Engineer: A tryptophan sits midway along the last strand of our target, an SphA family protein from Pseudomonas.

The target is: MQADSGFRQLYLTPLYVGYSPSENLHLLTGFSAFVPLGNYDGNKLANSPPGYASYTQEFDLTWFPHPNWEVSIAPTFTINAKNDDTDYRSGNVFNVDYLLGYRLQSNPKVQLGLVGYYTKQVTDDRYDHGDLDDGNRLSKFAVGPQIFYAFDQKSGVVLKWMRETAVKNGPKGDSLWLEFAFPL

The starting minibinder is: DFELRLIITLRIDRYYDDDGKLIRTIFEVEIVIAEVPKDAILNSFGHWRPPDRIVLFRDRIEFIEEINN

Backbone model:
């Protein structure tokens, strides 16, 4: 058994740009960098930091086809830098987060949602010092419930649980998320 | 007109073998600090949504503990 704890990475998005063509359609885009923090050691089995940086282009679309219904999707495209300790480079990744939400008519502060993601590695892994037989292309699909409680227009809490129902070239799992948002 | 807002995310990822035995657990804490227009509305993804544009600076700090059986 081996464990490691510590800071993993800094996620930087210097600018998001938003545009709302109508009151029922909202678009957002941003470019992000993930900068590893802490001490990575390629000789250890467990590392908190990933040993390489990543760069992501994100697009968000939120659509309200009805006052009680929300459809949201957030495609992202990620490029991974080489791990200089191992000389291994993970392939490019396409990911889509999705939500179908229903805001309760009896209590509009509460939204119940069906959430998930699809993740697909679209290029092969590469290694400087040898052949990779199949490129280790990751594929994942997840689904699960969400509840969103809006205290007001600026603050709220999200609880969601997502189960990976199909996975290739990676472990299958689930995740539990608790998110708080508020103005400072 | 911009203001600072905070998003804190607690996340547990769990992974299983083919027999359903738990083999890996990751606990993560993410902190996002954002500068957004004062009229931005919190969406159901936990993001801030402006009418036209955002100037945003985000910090994300992840704390991970992995246990392999």
């Amino acid at each position: 058994m081996q464990a490691d704890s510590g800071f993993r990475q800094l996620y930087l998005t210097p600018l998001y740009v938003g545009y709302s063509p109508s009151e029922n359609l909202h678009l957002l885009t941003g470019f992000s960098a993930f900068v590893p923090l802490g001490n990575y050691d390629g000789n250890k089995l467990a590392n908190s930091p990933p040993g390489y940086a990543s760069y992501t282009q994100e697009f968000d679309l939120t659509w309200f086809p009805h006052p009680n219904w929300e459809v949201s999707i957030a495609p992202t495209f990620t490029i991974n830098a080489k791990n200089d300790d191992t000389d291994y480079r993970s392939g490019n990744v396409f990911n889509v987060d999705y939500l179908l939400g229903y805001r309760l008519q009896s209590n509009p502060k509460v939204q119940l949602g069906l959430v998930g993601y699809y993740t697909k590695q679209v290029t092969d892994d590469r290694y400087d010092h040898g052949d990779l037989d199949d490129g280790n292309r990751l594929s994942k699909f997840a689904v699960g419930p969400q509840i969103f409680y809006a205290f007001d227009q600026k603050s709220g809490v999200v609880l969601k649980w997502m189960r990976e129902t199909a996975v290739k070239n990676g472990p299958k799992g689930d995740s539990l998320w608790l998110e708080f948002a508020f103005p400072l | 007109d911009f203001e600072l807002r905070l998003i804190i995310t607690l996340r547990i990822d769990r992974y299983y073998d083919d027999d359903g035995k738990l083999i890996r657990t990751i606990f993560e804490v993410e902190i996002v600090i954002a500068e957004v227009p004062k009229d931005a509305i919190l969406n159901s993804f936990g993001h801030w949504r402006p009418p036209d544009r955002i100037v945003l600076f985000r910090d994300r700090i992840e704390f991970i503990e992995e246990i392999n059986n």

Analyst: That is target Trp177, and the binder's first strand runs alongside it, pairing backbone to backbone. All structures and binding effects here are computed, with none measured.

Engineer: Would I regret ordering Trp48Tyr, Asp59Phe and Ile61Glu in the binder?

Analyst: Not really; predicted binding is about unchanged. Tyr48 gives up tryptophan's contact with target Ala181 but hydrogen-bonds to target Lys154's backbone. Phe59 meets target Leu10, and position 61 stays against target Phe7. We keep the starting design.

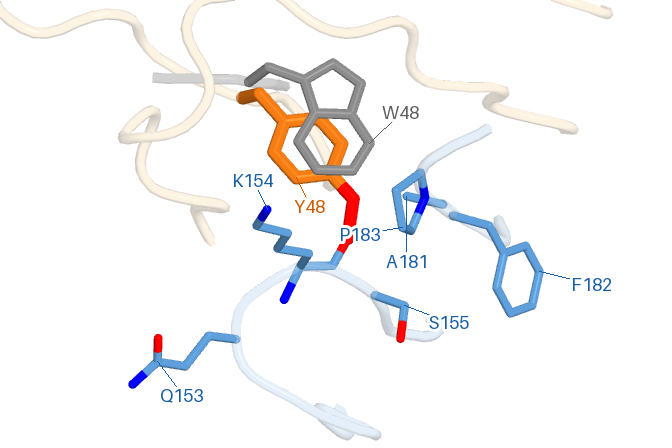
Trp48Tyr near target Lys154 and Ala181, with the old side chain gray, the new orange and the target blue. Here and below, any dashes link polar atoms that lie close in one sampled model; the discussion ignores those that don't recur across predictions.

Engineer: Any binding benefit from Phe45Arg, Arg58Lys and Asp59Phe?

Analyst: Yes, a predicted benefit. Phe45 lay across target Ser72, Ala74, Asp97 and Leu99; arginine keeps Ser72 and forms a salt bridge with target Asp60. Lys58 loses arginine's hydrogen bonds to target Tyr11 and Tyr16, while Phe59 again meets target Leu10. Opposite charges may help, but no change is isolated. All three carry forward.

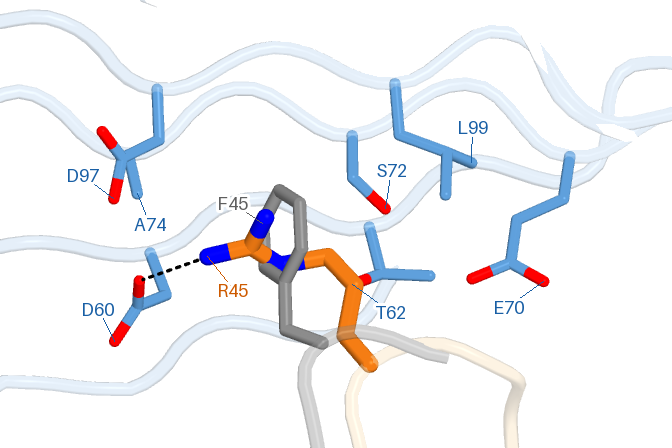
Phe45Arg with target Asp60, Ser72 and Asp97.

Engineer: After Leu10Phe, Arg49Tyr and Asp52Gly, is it a worse binder than the best design so far?

Analyst: No, it is predicted to bind about the same. Phe10 keeps its backbone bond to target Leu178 while its ring moves to target Phe180. Tyr49 trades target Phe64 for a hydrogen bond to target Thr62, and position 52 remains marginal. None is kept.

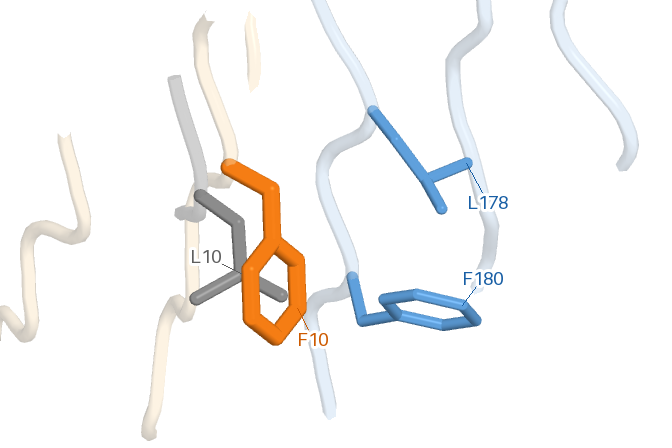
Leu10Phe with target Leu178 and Phe180.

Engineer: Good or bad for binding: Arg5Gln, Ile33Glu and Ser44Leu?

Analyst: Bad, by prediction. Ser44 hydrogen-bonded to target Glu70, Gln111 and Gln146; leucine only grazes target Phe148, and binder Arg45's salt bridge disappears. Gln5 loosens from target Lys154, while Glu33 reaches target Leu184. Losing serine's hydroxyl is a plausible cause.

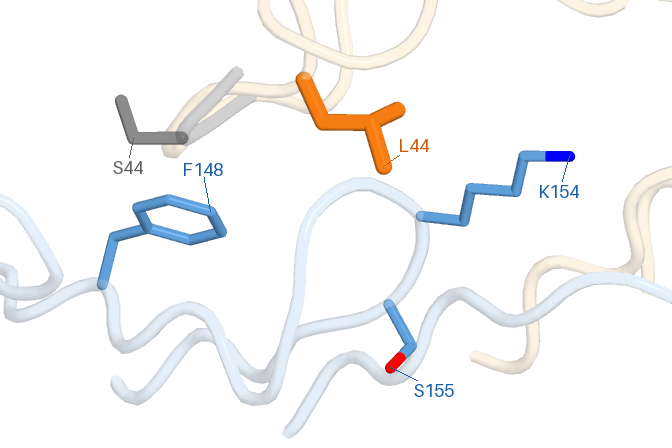
Ser44Leu near target Phe148, with the old binder overlaid on the new pose.

Engineer: Would I regret Ser44Tyr, Arg49His and Asn68Gln?

Analyst: Probably; predicted binding gets worse. Tyr44 rests against target Glu70 and Phe148 without serine's side-chain hydrogen bonds, suggesting that a hydroxyl also needs the right reach. His49 loses target Phe64, and Gln68 keeps its backbone bond to target Gln2.

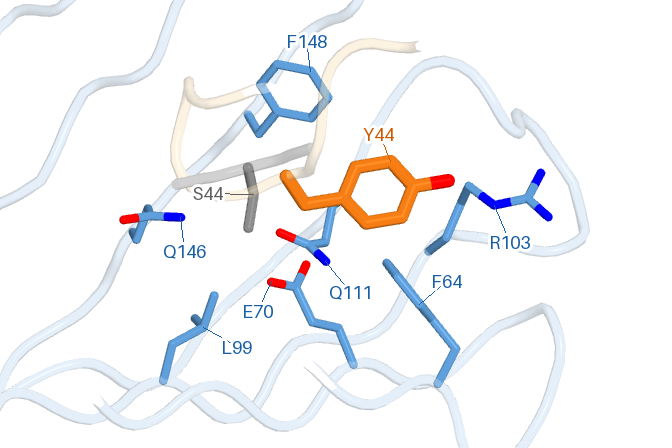
Ser44Tyr with target Glu70, Gln111 and Phe148.

Engineer: Any benefit from Arg49Tyr, Pro51Gly and Ile61Glu?

Analyst: Yes, binding is predicted to improve. Tyr49 keeps arginine's partners, target His26 and Phe64, and Glu61 leaves target Phe7. Gly51 gives up proline's contacts with target Gly18 and Tyr19, while binder Asp52 gains a hydrogen bond to Gly18's backbone. Glycine's flexibility may let the loop settle. This trio joins the best design so far.

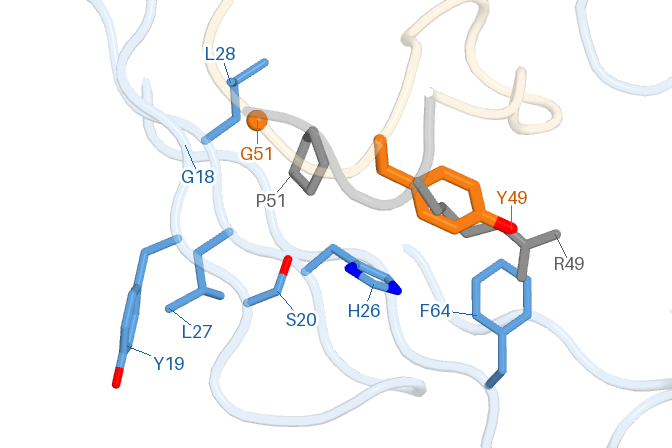
Pro51Gly and Arg49Tyr with target Gly18, His26 and Phe64.

Engineer: Is it a worse binder after Glu3Lys, Lys58Asn and Glu66Gln?

Analyst: Yes, it is predicted to bind worse. Glu3 formed a salt bridge with target Lys154, which another lysine cannot do. Asn58 loses the hydrogen bond to target Tyr11, and Gln66 loses backbone pairing with target Gln2. Any of these could matter.

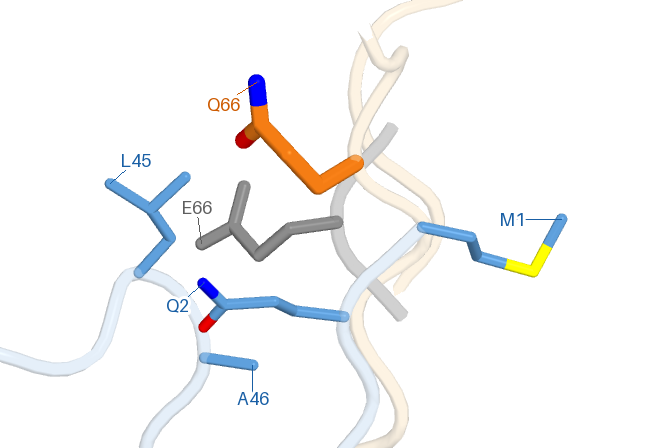
Glu66Gln with target Met1 and Gln2.

Engineer: Good or bad: His47Tyr, Lys58Arg and Glu61Ile?

Analyst: Neither, in the predictions. Tyr47 stays against target Asp60, reaches target Leu28 and hydrogen-bonds to target Glu58. Arg58 moves the hydrogen bond from target Tyr11 to Thr13, and Ile61 regains target Phe7. The added contacts bring no clear gain, so nothing is kept.

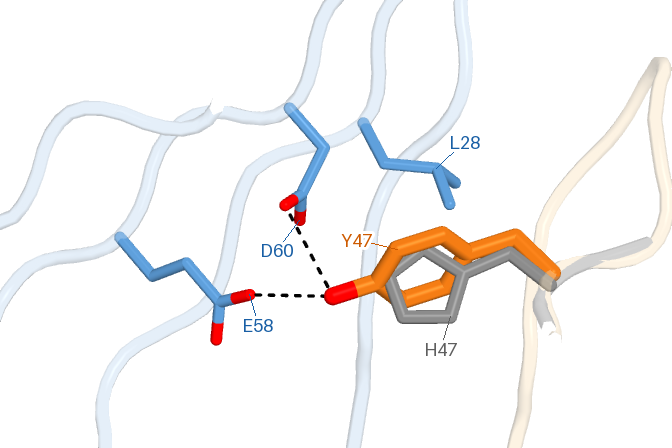
His47Tyr with target Leu28, Glu58 and Asp60.

Engineer: Would I regret ordering Tyr49Phe, Val55Lys and Glu61Asp?

Analyst: Probably; modelled binding weakens. Val55 paired with target Pro14's backbone and touched target Thr13 and Tyr16. Lysine loses all that, and binder Arg53's backbone pairing goes too. Branched valine favors strands, which may explain it. Phe49 swaps target Phe64 for Thr62, and Asp61 meets target Phe7.

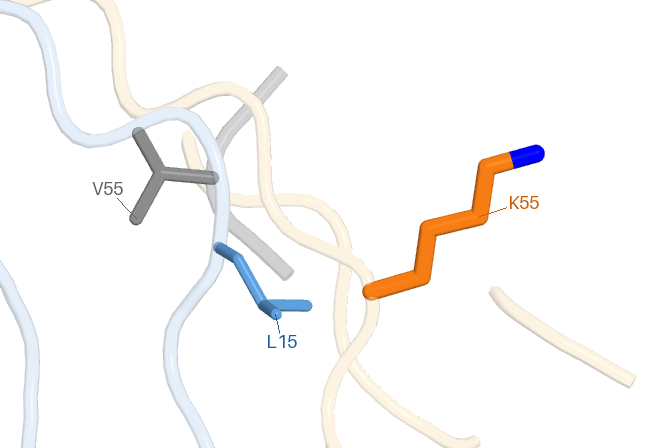
Val55Lys near target Leu15, with the old binder overlaid on the new pose.

Engineer: Any benefit from Leu10Phe, Arg45Phe and Lys58Arg?

Analyst: No predicted benefit, no harm. Phe45 surrenders the salt bridge to target Asp60 and recovers its broad contact around target Ala74 and Leu99, so that bridge seems replaceable. Phe10 adds target Phe180, and Arg58 bonds to target Thr13. None carries forward.

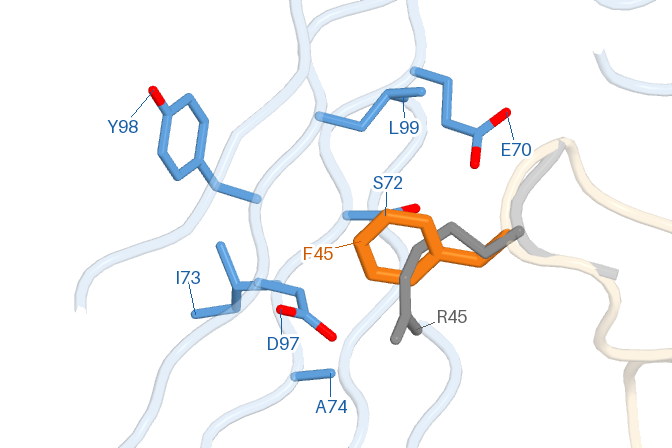
Arg45Phe with target Ser72, Ala74, Asp97 and Leu99.

Engineer: Is it a worse binder after Ile7Met, Ser44Leu and Lys58Leu?

Analyst: Yes, far worse by prediction. Leu44 lies against target Glu70, Leu99, Gln111 and Phe148, but cannot replace serine's side-chain hydrogen bonds, probably leaving polar groups unsatisfied. Leu58 loses target Tyr11, and Met7 shifts from target Glu179 to Ala181, so the blame may be shared.

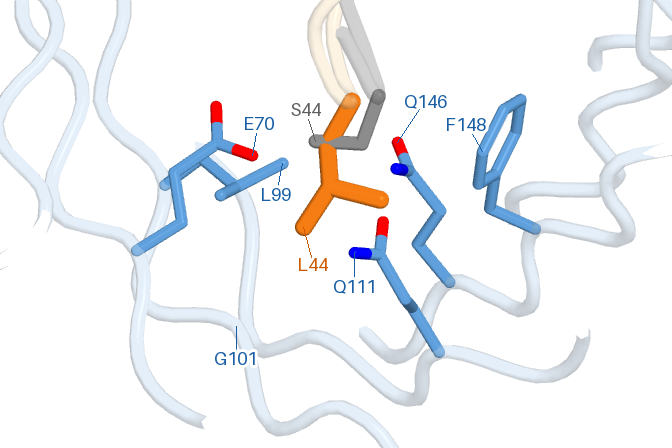
Ser44Leu with target Glu70, Leu99, Gln111 and Phe148.

Engineer: Good or bad: Asn43Leu, Val55His and Glu66Thr?

Analyst: Bad, as modelled. Leu43 replaces a hydrogen bond to target Thr62 with nonpolar contact. His55, like lysine there, loses the pairing with target Pro14, which again hints at valine's value. Thr66 preserves the backbone bond to target Gln2.

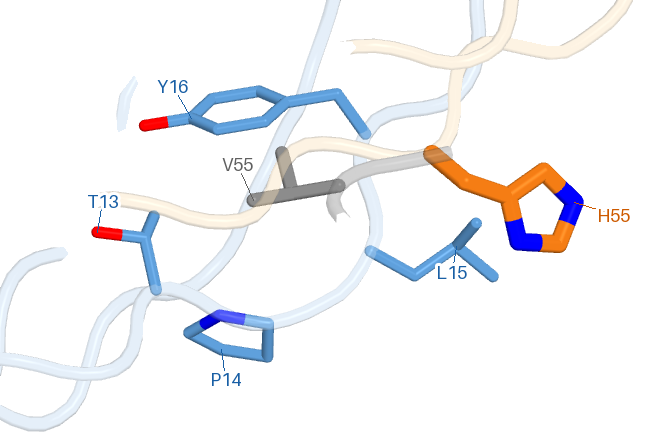
Val55His with target Thr13, Pro14, Leu15 and Tyr16.

Engineer: Would I regret Ile8Trp, Glu62Asp and Phe63Asn?

Analyst: Not really; expected binding is about the same. Positions 8 and 62 keep their bonds to target Phe180 and Ser48, both made through the binder's backbone, which may explain the tolerance. Asn63 stays against target Ser5 and adds a hydrogen bond. The best design so far stands.

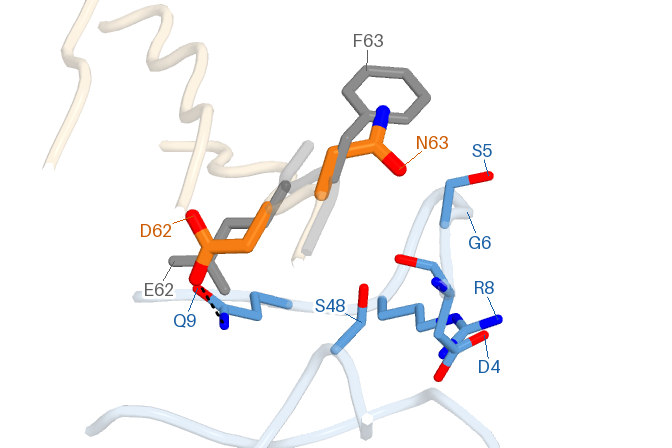
Glu62Asp and Phe63Asn with target Ser5 and Ser48.

Engineer: Any benefit from Arg5Phe, Leu6Phe and Leu42Asp?

Analyst: None. They are a large predicted liability. Leu42 nestled among target Phe148, Lys154, Ser155 and Ala181; aspartate holds no lasting contact, and the pose shifts. Phe5 spreads along target Ala181 to Pro183, while Phe6 loses side-chain contact with target Phe182. Putting charge in leucine's largely nonpolar niche is the likeliest cause.

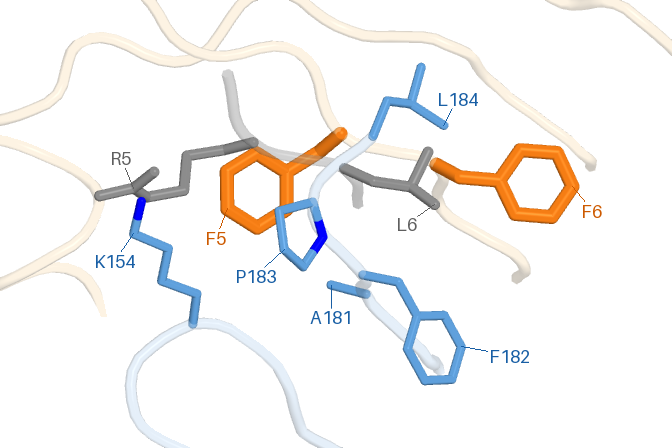
Arg5Phe and Leu6Phe with target Lys154, Phe182 and Leu184.

Engineer: Is it a worse binder after Arg5Met, Asp13Lys and Glu61Tyr?

Analyst: No, predicted binding is about the same. Met5 removes a positive charge beside target Lys154, Lys13 loses aspartate's hydrogen bond to target Ser175, and Tyr61 gains one to target Ser5. These effects may be small or cancel out. None is kept.

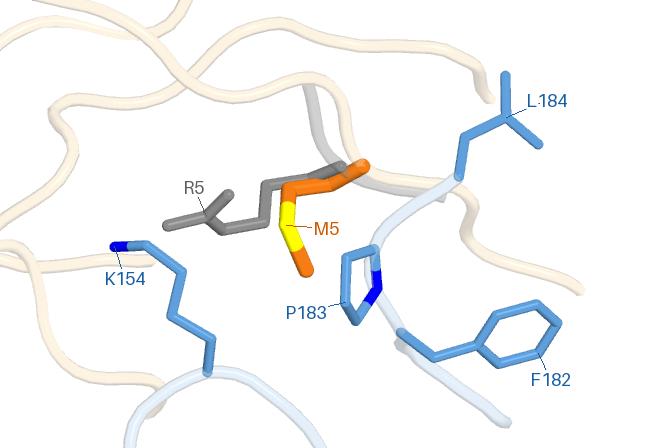
Arg5Met with target Lys154, Phe182 and Pro183.

Engineer: Good or bad: Asp52Ala, Arg53Asp and Ile54Pro?

Analyst: Bad, by prediction. Position 52 loses its bond to target Gly18, position 53 its pairing with target Tyr16, and the pose moves. Ile54 made little contact, but proline lacks a backbone NH and may disrupt the strand.

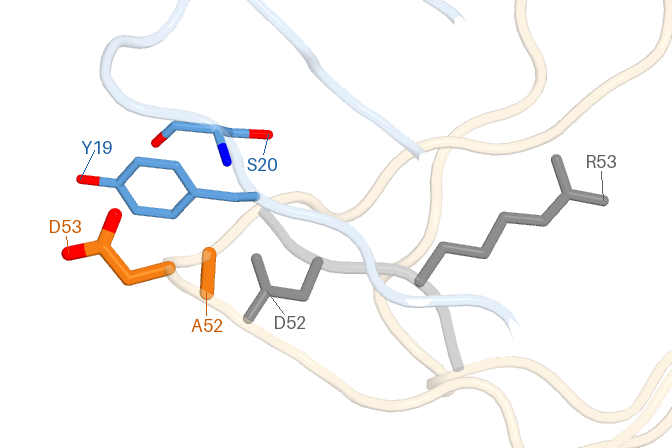
Arg53Asp and Asp52Ala near target Tyr19 and Ser20, with the old binder overlaid on the new pose.

Engineer: Would I regret Gly51Pro, Lys58Arg and Glu61Ile?

Analyst: Probably; predicted binding falls. Arg58 gains a salt bridge to target Glu58, and Ile61 meets target Phe7. Pro51 presses against target Gly18, but binder Asp52 and Arg53 lose their bonds to the target's backbone. The other two changes were tolerated alongside His47Tyr, so rigid proline is the main suspect.

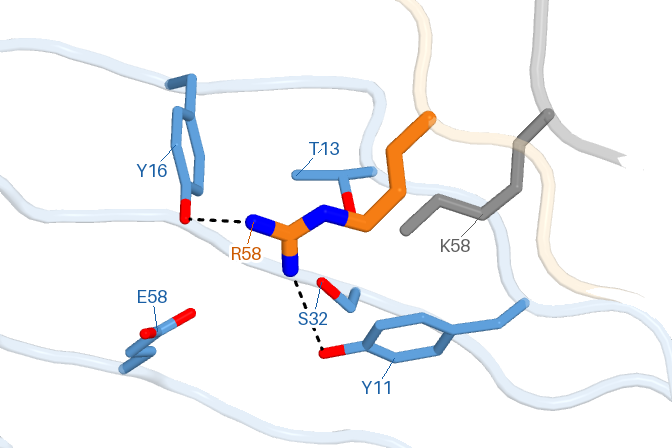
Lys58Arg with target Tyr11, Tyr16 and Glu58.

Engineer: Which design comes out best overall?

Analyst: The one carrying Phe45Arg, Arg49Tyr, Pro51Gly, Arg58Lys, Asp59Phe and Ile61Glu. It is predicted to bind far better than the start, with a confidently modelled interface.

Its sequence is: DFELRLIITLRIDRYYDDDGKLIRTIFEVEIVIAEVPKDAILNSRGHWYPGDRIVLFKFREEFIEEINN

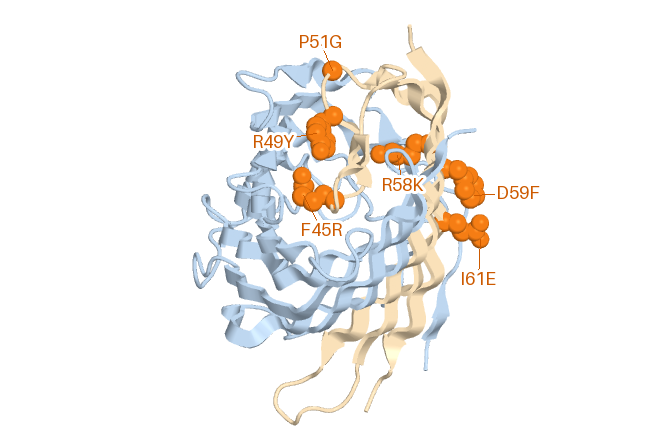
The final complex, with the target pale blue, the binder pale orange and changed side chains as orange spheres.

Engineer: So what does this target want from a binder?

Analyst: The predictions favor backbone pairing along two target edges: binder positions 4 to 16 against target Lys172 to Leu184, and binder Arg53 and Val55 against target Tyr16 and Pro14. Between them, they favor nonpolar leucine at binder position 42, small hydrogen-bonding serine at 44 facing target Glu70 and Gln111, and flexible glycine at 51.

Binder position 45 accepts arginine or phenylalanine, 58 suits lysine or arginine, and 61 is tolerant. Acidic Glu3 opposite target Lys154 also looks worth keeping. The predictions discourage charge at 42, bulk at 44, proline at 51 or 54, and lysine or histidine at 55. Since changes came in groups, each preference remains an inference.